# A nanobody against an Aeromonas antibiotic biosynthesis monooxygenase

The starting design is a 125-residue nanobody that lies across a helical face of an antibiotic biosynthesis monooxygenase from Aeromonas, its long CDR3 loop reaching the neighboring strands. All structures and binding outcomes here are computed, not measured.

Target sequence: MSTVIVIARLVAQPGQGESLHRALQPLMEATRAEPGCLAYDLHQERDNPDAWMLFERWESDAALAAHNQAPHLAHFATTFGATLVERDVRYYHPLSR

Starting design: DVQLVESGGGLVNPGGSLRLSCAASGRTTSRSAMGWFRQAPGKEREFVVAILWDGDTYDAVSLEGRFTISRDNAKNTVYLQINSLRPEDTAVYYCASLVWEDEDEDDLLGFTFYWGQGTLVTVSS

Predicted starting complex, target first:
């Protein structure tokens, strides 16, 4: 079983960064309670207050796939997704040295 | 791609009701949401109500439950029931479809919005 790292960058329309921050709170709370969610940590970009990044760690590909179908994700996307001007999601294998 | 055609807009009196329709055509998936947004003159487009693939619905709290969505799967159509209409409900109402592609495994928030052209609702007396 191999853990998956996900980095998601979300950019709101100019001036909507605080609204995005608020919209993400219930999503983060629900996501952190999902089986297989090992981390779900939000970061604000230092030079762009409308740009936010989620660092995620999932126990397996199956846990991540279930998350992608979670109602709280759909709720966030449906209510706030039209306000996002950028969405970039990348997947990583954790490596040890 | 998804094509969306709204209908049912018009002029109504305060306190009245109106039912808007949105017929969808094109590619459909088991993972899609449909909903309604509106844009009043000089304002940003705002969320009104949506229905998910499993039938669950949710609405904007500020609208006090006056807006209800329903779906007819046989016609691939969603409806917006607007009750107790007020002058501030005057807006162009847009149907939207939010689609997650099942074979797209490299995007955690992989959704695409499809928009209708809008239908005008005017509330006056």
């Amino acid at each position: 079983m191999s853990t998956v790292i996900v980095i998601a960058r979300l950019v709101a329309q100019p001036g909507q960064g605080e609204s995005l921050h608020r919209a993400l709170q219930p999503l983060m709370e629900a996501t952190r309670a999902e089986p297989g969610c090992l981390a779900y940590d939000l970061h604000q970009e230092r030079d762009n207050p409308d740009a936010w990044m989620l660092f995620e760690r999932w126990e397996s590909d199956a846990a991540l796939a279930a998350h992608n179908q979670a109602p709280h994700l759909a709720h966030f996307a449906t209510t706030f997704g039209a306000t996002l001007v950028e969405r970039d999601v990348r997947y990583y294998h954790p490596l040890s040295r | 791609d998804v094509q969306l055609v709204e209908s049912g807009g018009g002029l109504v009196n305060p306190g009245g009701s109106l039912r808007l329709s949105c017929a969808a055509s094109g590619r459909t998936t088991s993972r899609s949401a449909m909903g309604w947004f509106r844009q009043a003159p000089g304002k940003e487009r705002e969320f009104v109500v949506a229905i998910l693939w499993d039938g669950d619905t949710y609405d904007a709290v500020s609208l006090e439950g006056r807006f209800t969505i329903s779906r007819d799967n046989a016609k691939n159509t969603v409806y917006l029931q607007i009750n107790s209409l007020r002058p501030e409900d005057t807006a162009v109402y847009y149907c939207a479809s939010l689609v997650w592609e099942d074979e797209d495994e490299d995007d955690l928030l992989g959704f695409t919005f499809y928009w209708g052209q809008g239908t005008l609702v005017t509330v006056s007396s």

Numbering is sequential along each chain, not by an antibody scheme. The binder's Arg31, in CDR1, meets target Asn68 and Gln69. CDR2, part of CDR3 and several framework aromatics cover the target's helical stretch from Ala74 to Ala82, while the CDR3 backbone hydrogen-bonds to target Arg87 and Tyr91.

Each design is made from the best so far, called the parent. Replaced residues always belong to the binder, and the residues they touch to the target.

## The helical face and the adjoining strand

The first design has serine in place of Tyr58, leucine in place of Glu105 and isoleucine in place of Phe111. Tyr58 rests on His75 and Thr79, Glu105 grazes Tyr91, and Phe111 covers Ala77, Gly81 and Arg87. We'd expect binding on par with the parent's, so the parent stays. Ser58 hydrogen-bonds to His75, Leu105 has no lasting partner, and Ile111 keeps only Ala77. The new bond may offset some lost packing.

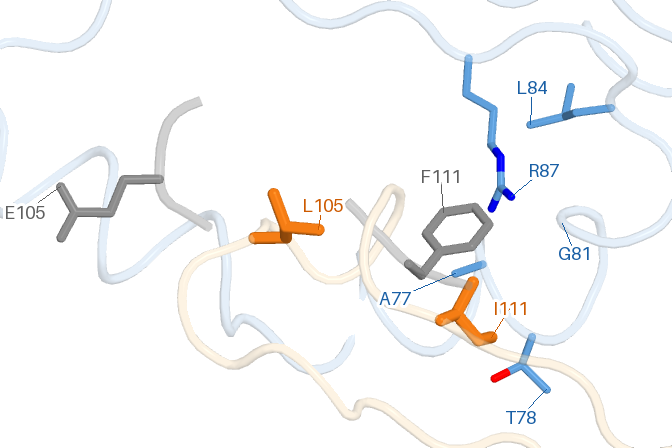
Isoleucine at 111 and leucine at 105, with target Ala77, Gly81 and Arg87; old side chains are gray, new ones orange and target residues blue. Only one of the repeated predictions is pictured each time, with dashes for its possible hydrogen bonds; the text counts only contacts that most of the models share.

Next come valine in place of Leu98, glycine in place of Asp106 and proline in place of Leu108, all in CDR3. Leu98 touches Ala77 and Thr78, Asp106 meets Tyr91, and Leu108 meets His67 and Val89. The set seems favorable to predicted binding, and this design becomes the parent. Val98 keeps Thr78, the Gly106 backbone hydrogen-bonds to Asn68 and Tyr91, and Pro108 lies against Asn68 and Leu73. Flexible glycine and rigid proline may together suit the bend the loop makes here.

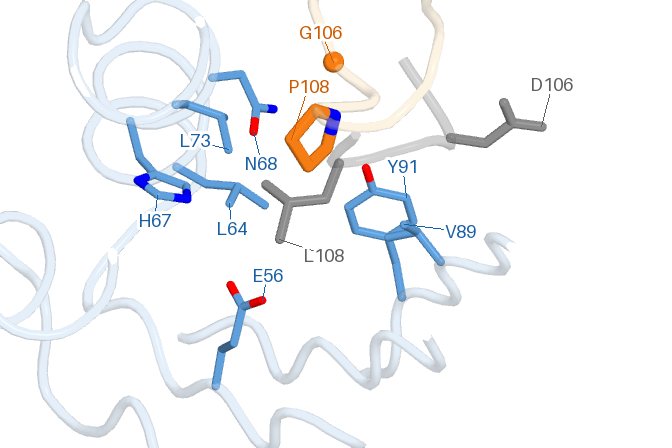
Proline at 108 and glycine at 106, with target Asn68, Leu73 and Tyr91.

Methionine in place of Arg31, leucine in place of Tyr58 and serine in place of Pro108 alter all three loops. Arg31 hydrogen-bonds to the Asn68 backbone, Tyr58 now also bonds to Thr78, and Pro108 touches Asn68 and Leu73. From what the model says, the combination likely diminishes binding greatly. No reliable placement emerges. One possible cause is that methionine cannot supply arginine's hydrogen bond.

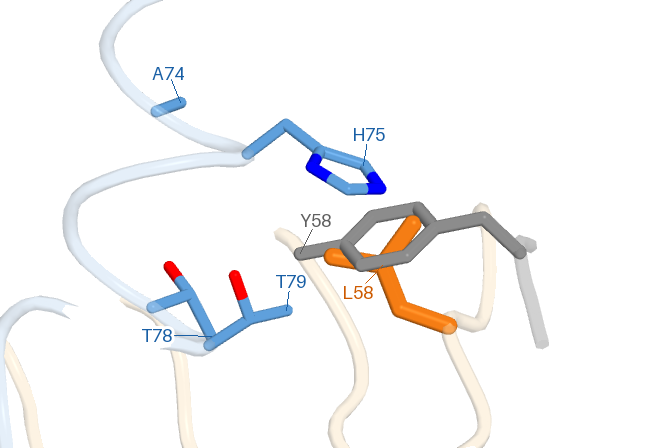
Leucine at 58, with target His75, Thr78 and Thr79.

Another design puts arginine in place of Tyr58, tyrosine in place of Phe111 and valine in place of Phe113. All three original rings lie along the helical face, with Phe113 of CDR3 on Thr78, Gly81 and Ala82. We'd expect much weaker binding than the parent's. The complex is too uncertain to read, though valine plausibly covers these small target residues less well than a ring.

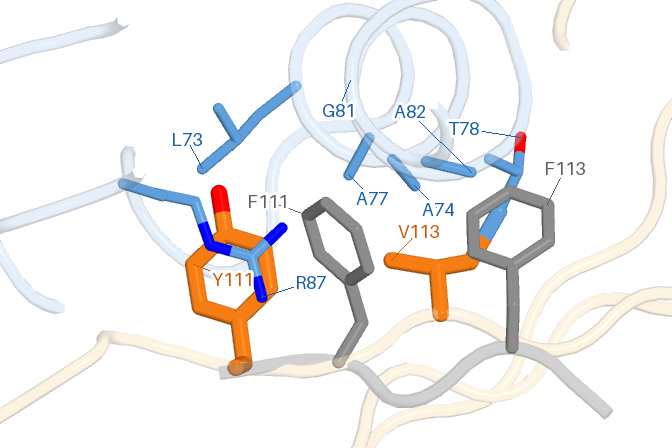
Tyrosine at 111 and valine at 113, with target Ala77, Gly81 and Ala82.

Alanine in place of Tyr58 takes the ring off His75 and Thr79, while serine in place of Glu105 shortens a residue that skims Asn68 and Gln69. The pair seems inconsequential for modelled binding and is not kept. Ala58 still touches His75, Ser105 stays peripheral, and binder Ala33 now meets Thr78. The tyrosine appears dispensable.

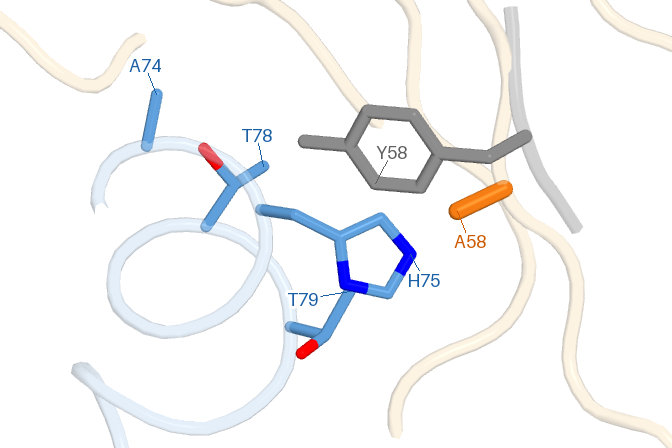
Alanine at 58, with target His75, Thr78 and Thr79.

Tryptophan in place of Leu52, a CDR2 residue on Ala74, comes with leucine in place of Tyr58 and glycine in place of Phe111, the rings over His75 and Ala77. By the model's account, this likely diminishes binding sharply. The binder finds no definite position, perhaps because of added bulk at 52 or the missing side chain at 111.

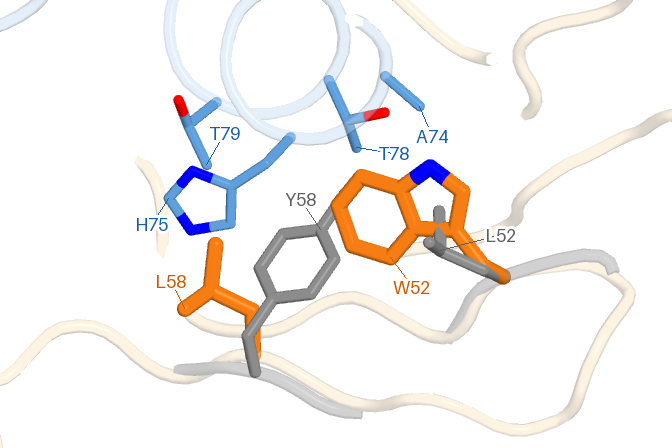
Leucine at 58 and tryptophan at 52, laid onto the parent's pose, with target Ala74, His75 and Thr78.

The rings spanning target His75 to Ala82 change again, with alanine in place of Tyr58, leucine in place of Phe111 and asparagine in place of Phe113. Expected binding is far weaker than the parent's, and the placement is unresolved. Since alanine at 58 is tolerated alongside Ser105, suspicion falls on the loss of one or both phenylalanines.

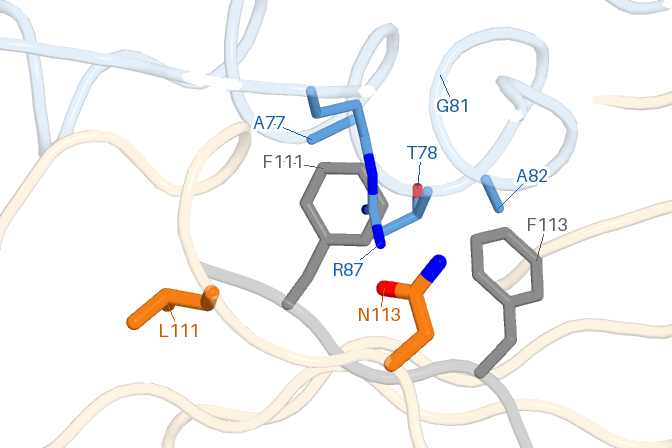
Asparagine at 113 and leucine at 111, with target Ala77, Gly81 and Ala82.

Asparagine in place of Ala50, a CDR2 residue just reaching Thr78, joins leucine in place of both Tyr58 and Phe111 on the helical face. In the model, this seems strongly unfavorable to binding. Asn50 hydrogen-bonds to the backbone of Thr78 and Thr79, but the binder shifts: Leu58 lies on Thr79 and Phe80, Leu111 trades Gly81 for Ala82, and binder Arg31 leaves Asn68 and Gln69. The new bonds apparently do not repay the displacement.

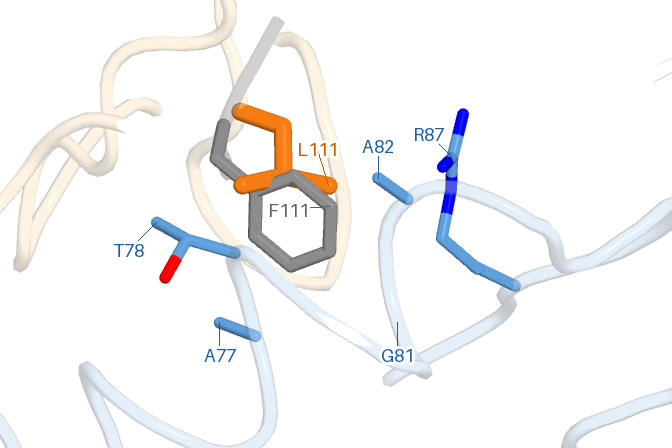
Leucine at 111, with target Ala77, Ala82 and Arg87.

## Between the helices and the sheet

This design has proline in place of Asp107, aspartate in place of Leu109 and tryptophan in place of Phe111. Asp107 only brushes the target, Leu109 sits against Leu10, Arg87 and Val89, and Phe111 also meets Arg87. The model suggests that these replacements diminish binding severely, and it offers no trustworthy arrangement. A charge beside leucine and valine would probably be costly, as it sheds water for nonpolar neighbors.

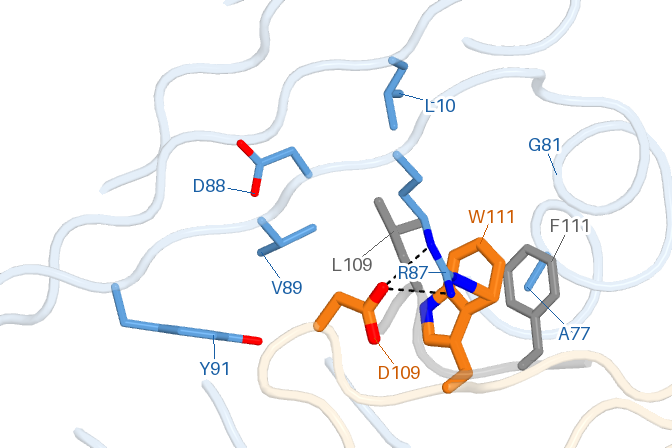
Tryptophan at 111 and aspartate at 109, with target Leu10, Arg87 and Val89.

Phenylalanine in place of Leu52, histidine in place of Tyr58 and serine in place of Phe111 change the partners of Ala74, His75 and Ala77, respectively. We'd expect binding far below the parent's. No contacts can be assigned, but small, polar serine may be a poor cover for the patch under Phe111.

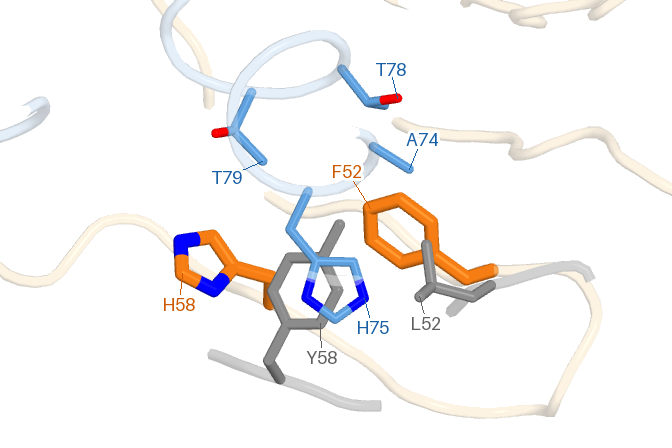
Phenylalanine at 52 and histidine at 58, with target Ala74, His75 and Thr78.

Tyrosine in place of Arg31, glycine in place of Leu109 and valine in place of Phe111 affect contacts with Asn68, Leu10 and Ala77, among others. Together they seem highly unfavorable to computed binding. The binder's position is uncertain, plausibly because several anchoring side chains go at once.

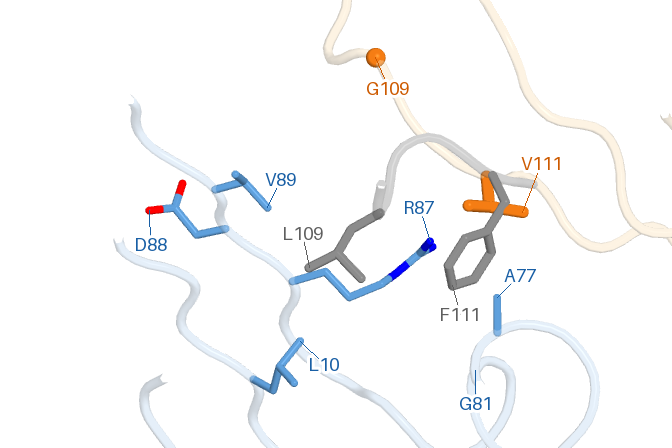
Valine at 111 and glycine at 109, laid onto the parent's pose, with target Leu10, Ala77 and Arg87.

Asparagine in place of the loosely engaged Asp107 accompanies phenylalanine in place of Leu109, the neighbor of Leu10 and Val89. From what the model says, the pair likely enhances binding, and both are carried forward. Asn107 rests on Val89. Phe109 keeps leucine's contacts and extends to Ala8, Leu27, Leu54, Leu73 and Phe76. The ring appears to fill a hydrophobic pocket between helices and sheet, although its effect is not separated from the asparagine's.

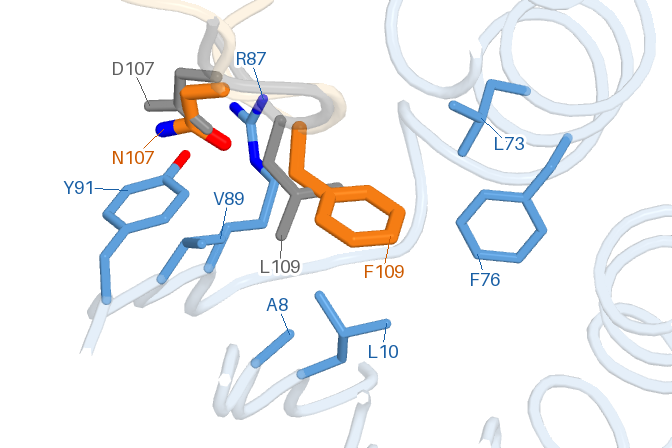
Phenylalanine at 109 and asparagine at 107, with target Ala8, Leu10, Phe76 and Val89.

The new parent receives phenylalanine in place of Trp100, glycine in place of Pro108 and proline in place of Phe111. Trp100, in CDR3, covers Ala74 and Ala77, Pro108 touches Asn68 and Leu73, and Phe111 bridges Ala77 and Arg87. We'd expect much weaker binding. Phe100 keeps both alanines, but the binder moves, Gly108 scarcely reaches the target, and Pro111 retains only a backbone bond to Arg87. Binder Phe109 loses Ala8, suggesting that its neighbors help seat it.

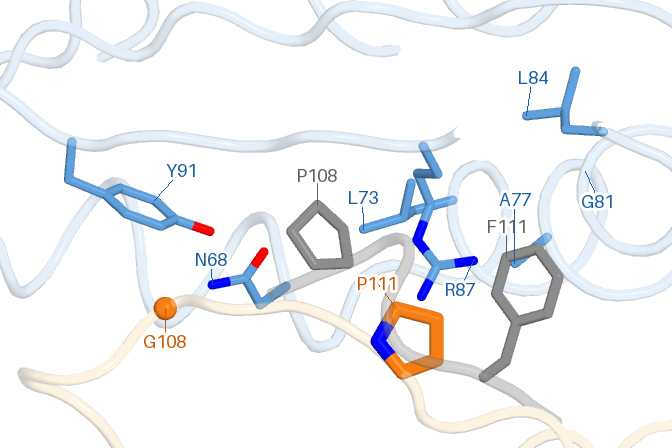
Proline at 111 and glycine at 108, with target Leu73, Ala77 and Arg87.

## Around target Ala74 and Asn68

Phenylalanine in place of Leu52, isoleucine in place of Tyr58 and phenylalanine in place of Trp100 rework the contacts with Ala74, His75 and Ala77. The combination seems favorable to predicted binding and becomes the parent. Phe52 reaches His75 and Thr78 as well as Ala74, while Ile58 and Phe100 keep their predecessors' partners. Broader coverage of the helix may contribute, though no replacement is tested alone.

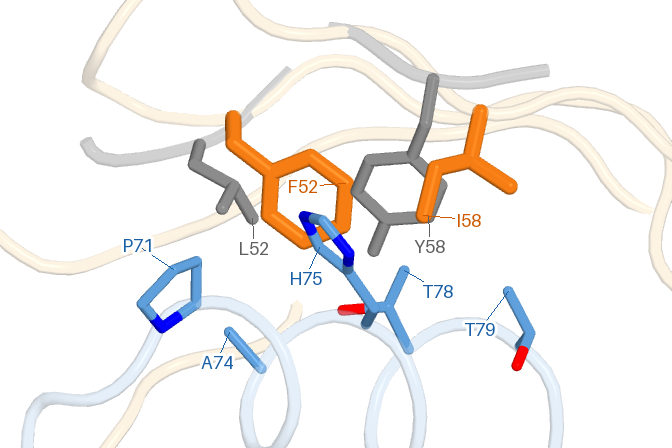
Phenylalanine at 52 and isoleucine at 58, with target Ala74, His75 and Thr78.

Methionine in place of Phe100, over Ala74 and Ala77, is paired with serine in place of Pro108, now against Asn68, Leu73 and Val89. According to the model, this likely has no effect on binding, and the parent stays. Met100 covers the same alanines and Ser108 keeps Leu73, so neither ring seems essential.

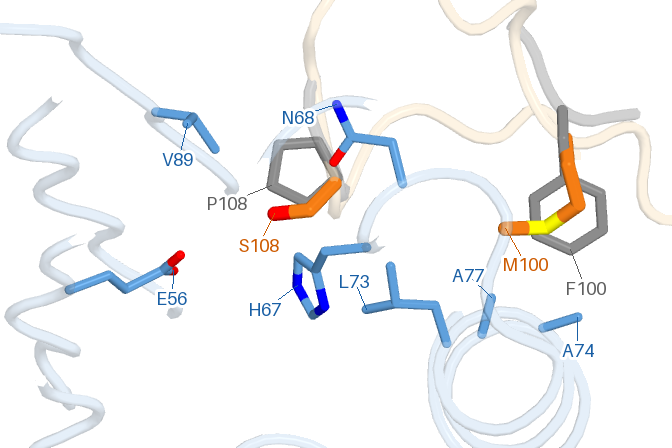
Serine at 108 and methionine at 100, with target Leu73, Ala74 and Ala77.

Another design carries serine in place of Gly106, whose backbone bonds to Asn68 and Tyr91, and tyrosine in place of Gly110, which grazes Arg87. We'd expect weaker binding than the parent's. Ser106 holds Tyr91 but loses the bond to Asn68, and Tyr110 finds no stable partner. The loop may need backbone angles that glycine adopts most easily.

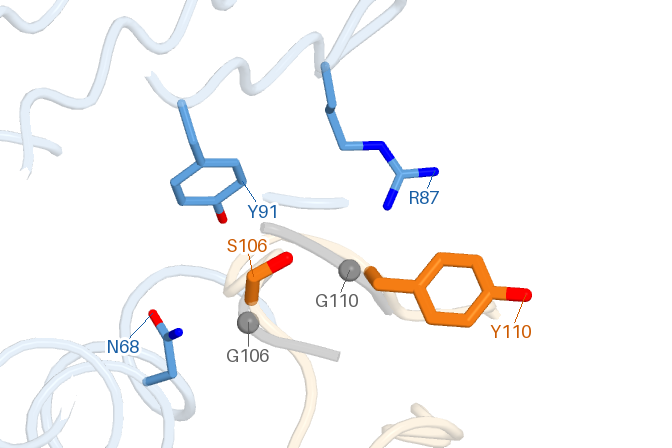
Serine at 106 and tyrosine at 110, with target Asn68, Arg87 and Tyr91.

Valine in place of Phe52 comes with lysine in place of Glu103 and tyrosine in place of Asn107. Phe52 spans Ala74, His75 and Thr78, Glu103 hydrogen-bonds to Gln69, and the Asn107 backbone bonds to Tyr91. These replacements seem unfavorable to modelled binding. Val52 hardly reaches His75, Lys103 disengages, and Tyr107 leans on Val89 and Tyr91 without the bond. The losses presumably outweigh the tyrosine's added packing.

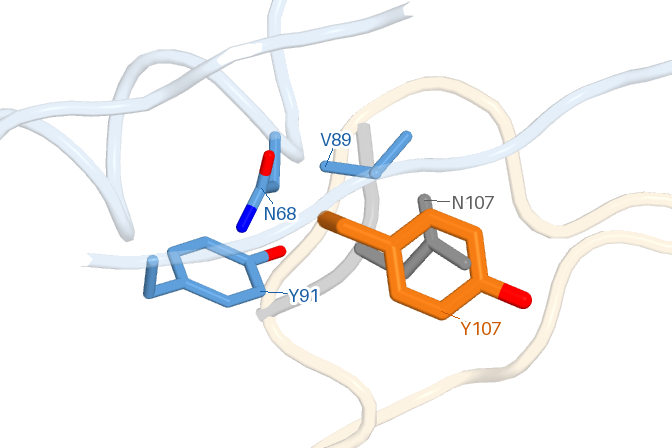
Tyrosine at 107, with target Asn68, Val89 and Tyr91.

Tyrosine in place of Arg31, methionine in place of Ile58 and tryptophan in place of Phe113 change the residues facing Asn68, His75 and Gly81, respectively. The model indicates that this likely diminishes binding greatly. Tyr31 makes no lasting contact, Met58 moves to Thr79, and Trp113 adds Ala77 to phenylalanine's contacts. Losing arginine's hold on Asn68 and Gln69 is a plausible cause.

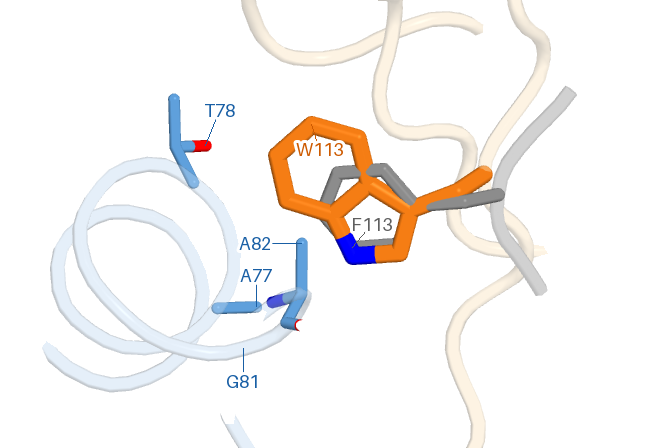
Tryptophan at 113, with target Ala77, Thr78, Gly81 and Ala82.

## The interface as a whole

The best design carries Phe52, Ile58, Val98, Phe100, Gly106, Asn107, Pro108 and Phe109. It is predicted to bind far better than the starting design, with a confidently modelled interface.

Final design: DVQLVESGGGLVNPGGSLRLSCAASGRTTSRSAMGWFRQAPGKEREFVVAIFWDGDTIDAVSLEGRFTISRDNAKNTVYLQINSLRPEDTAVYYCASVVFEDEDEGNPFGFTFYWGQGTLVTVSS

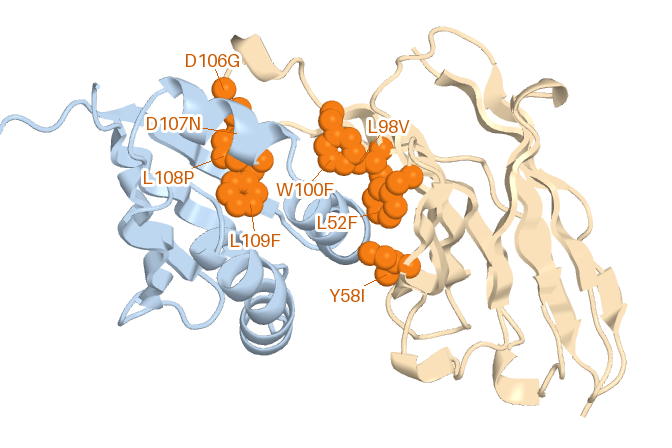
The final complex, with the target pale blue, the binder pale orange and side chains that differ from the start as orange spheres.

The predictions favor a large hydrophobic ring at binder position 109, in the pocket around target Leu10 and Phe76, and phenylalanines at 52, 111 and 113 over the mostly small side chains of the helical face. They also favor polar anchors: binder Arg31 and Glu103 near target Asn68 and Gln69, and a CDR3 backbone, with glycine at 106, bonded to target Asn68, Arg87 and Tyr91. Binder position 100 accepts several bulky nonpolar residues, 108 takes proline or serine, and 58 needs no ring, although leucine there appears only in designs predicted to be much weaker.

The predictions argue against a charge or glycine at 109, shrinking 52 or 113, and replacing Arg31 or Phe111, for which only isoleucine appears in a design that matches its parent. Because the replacements always come in groups, each preference remains an inference.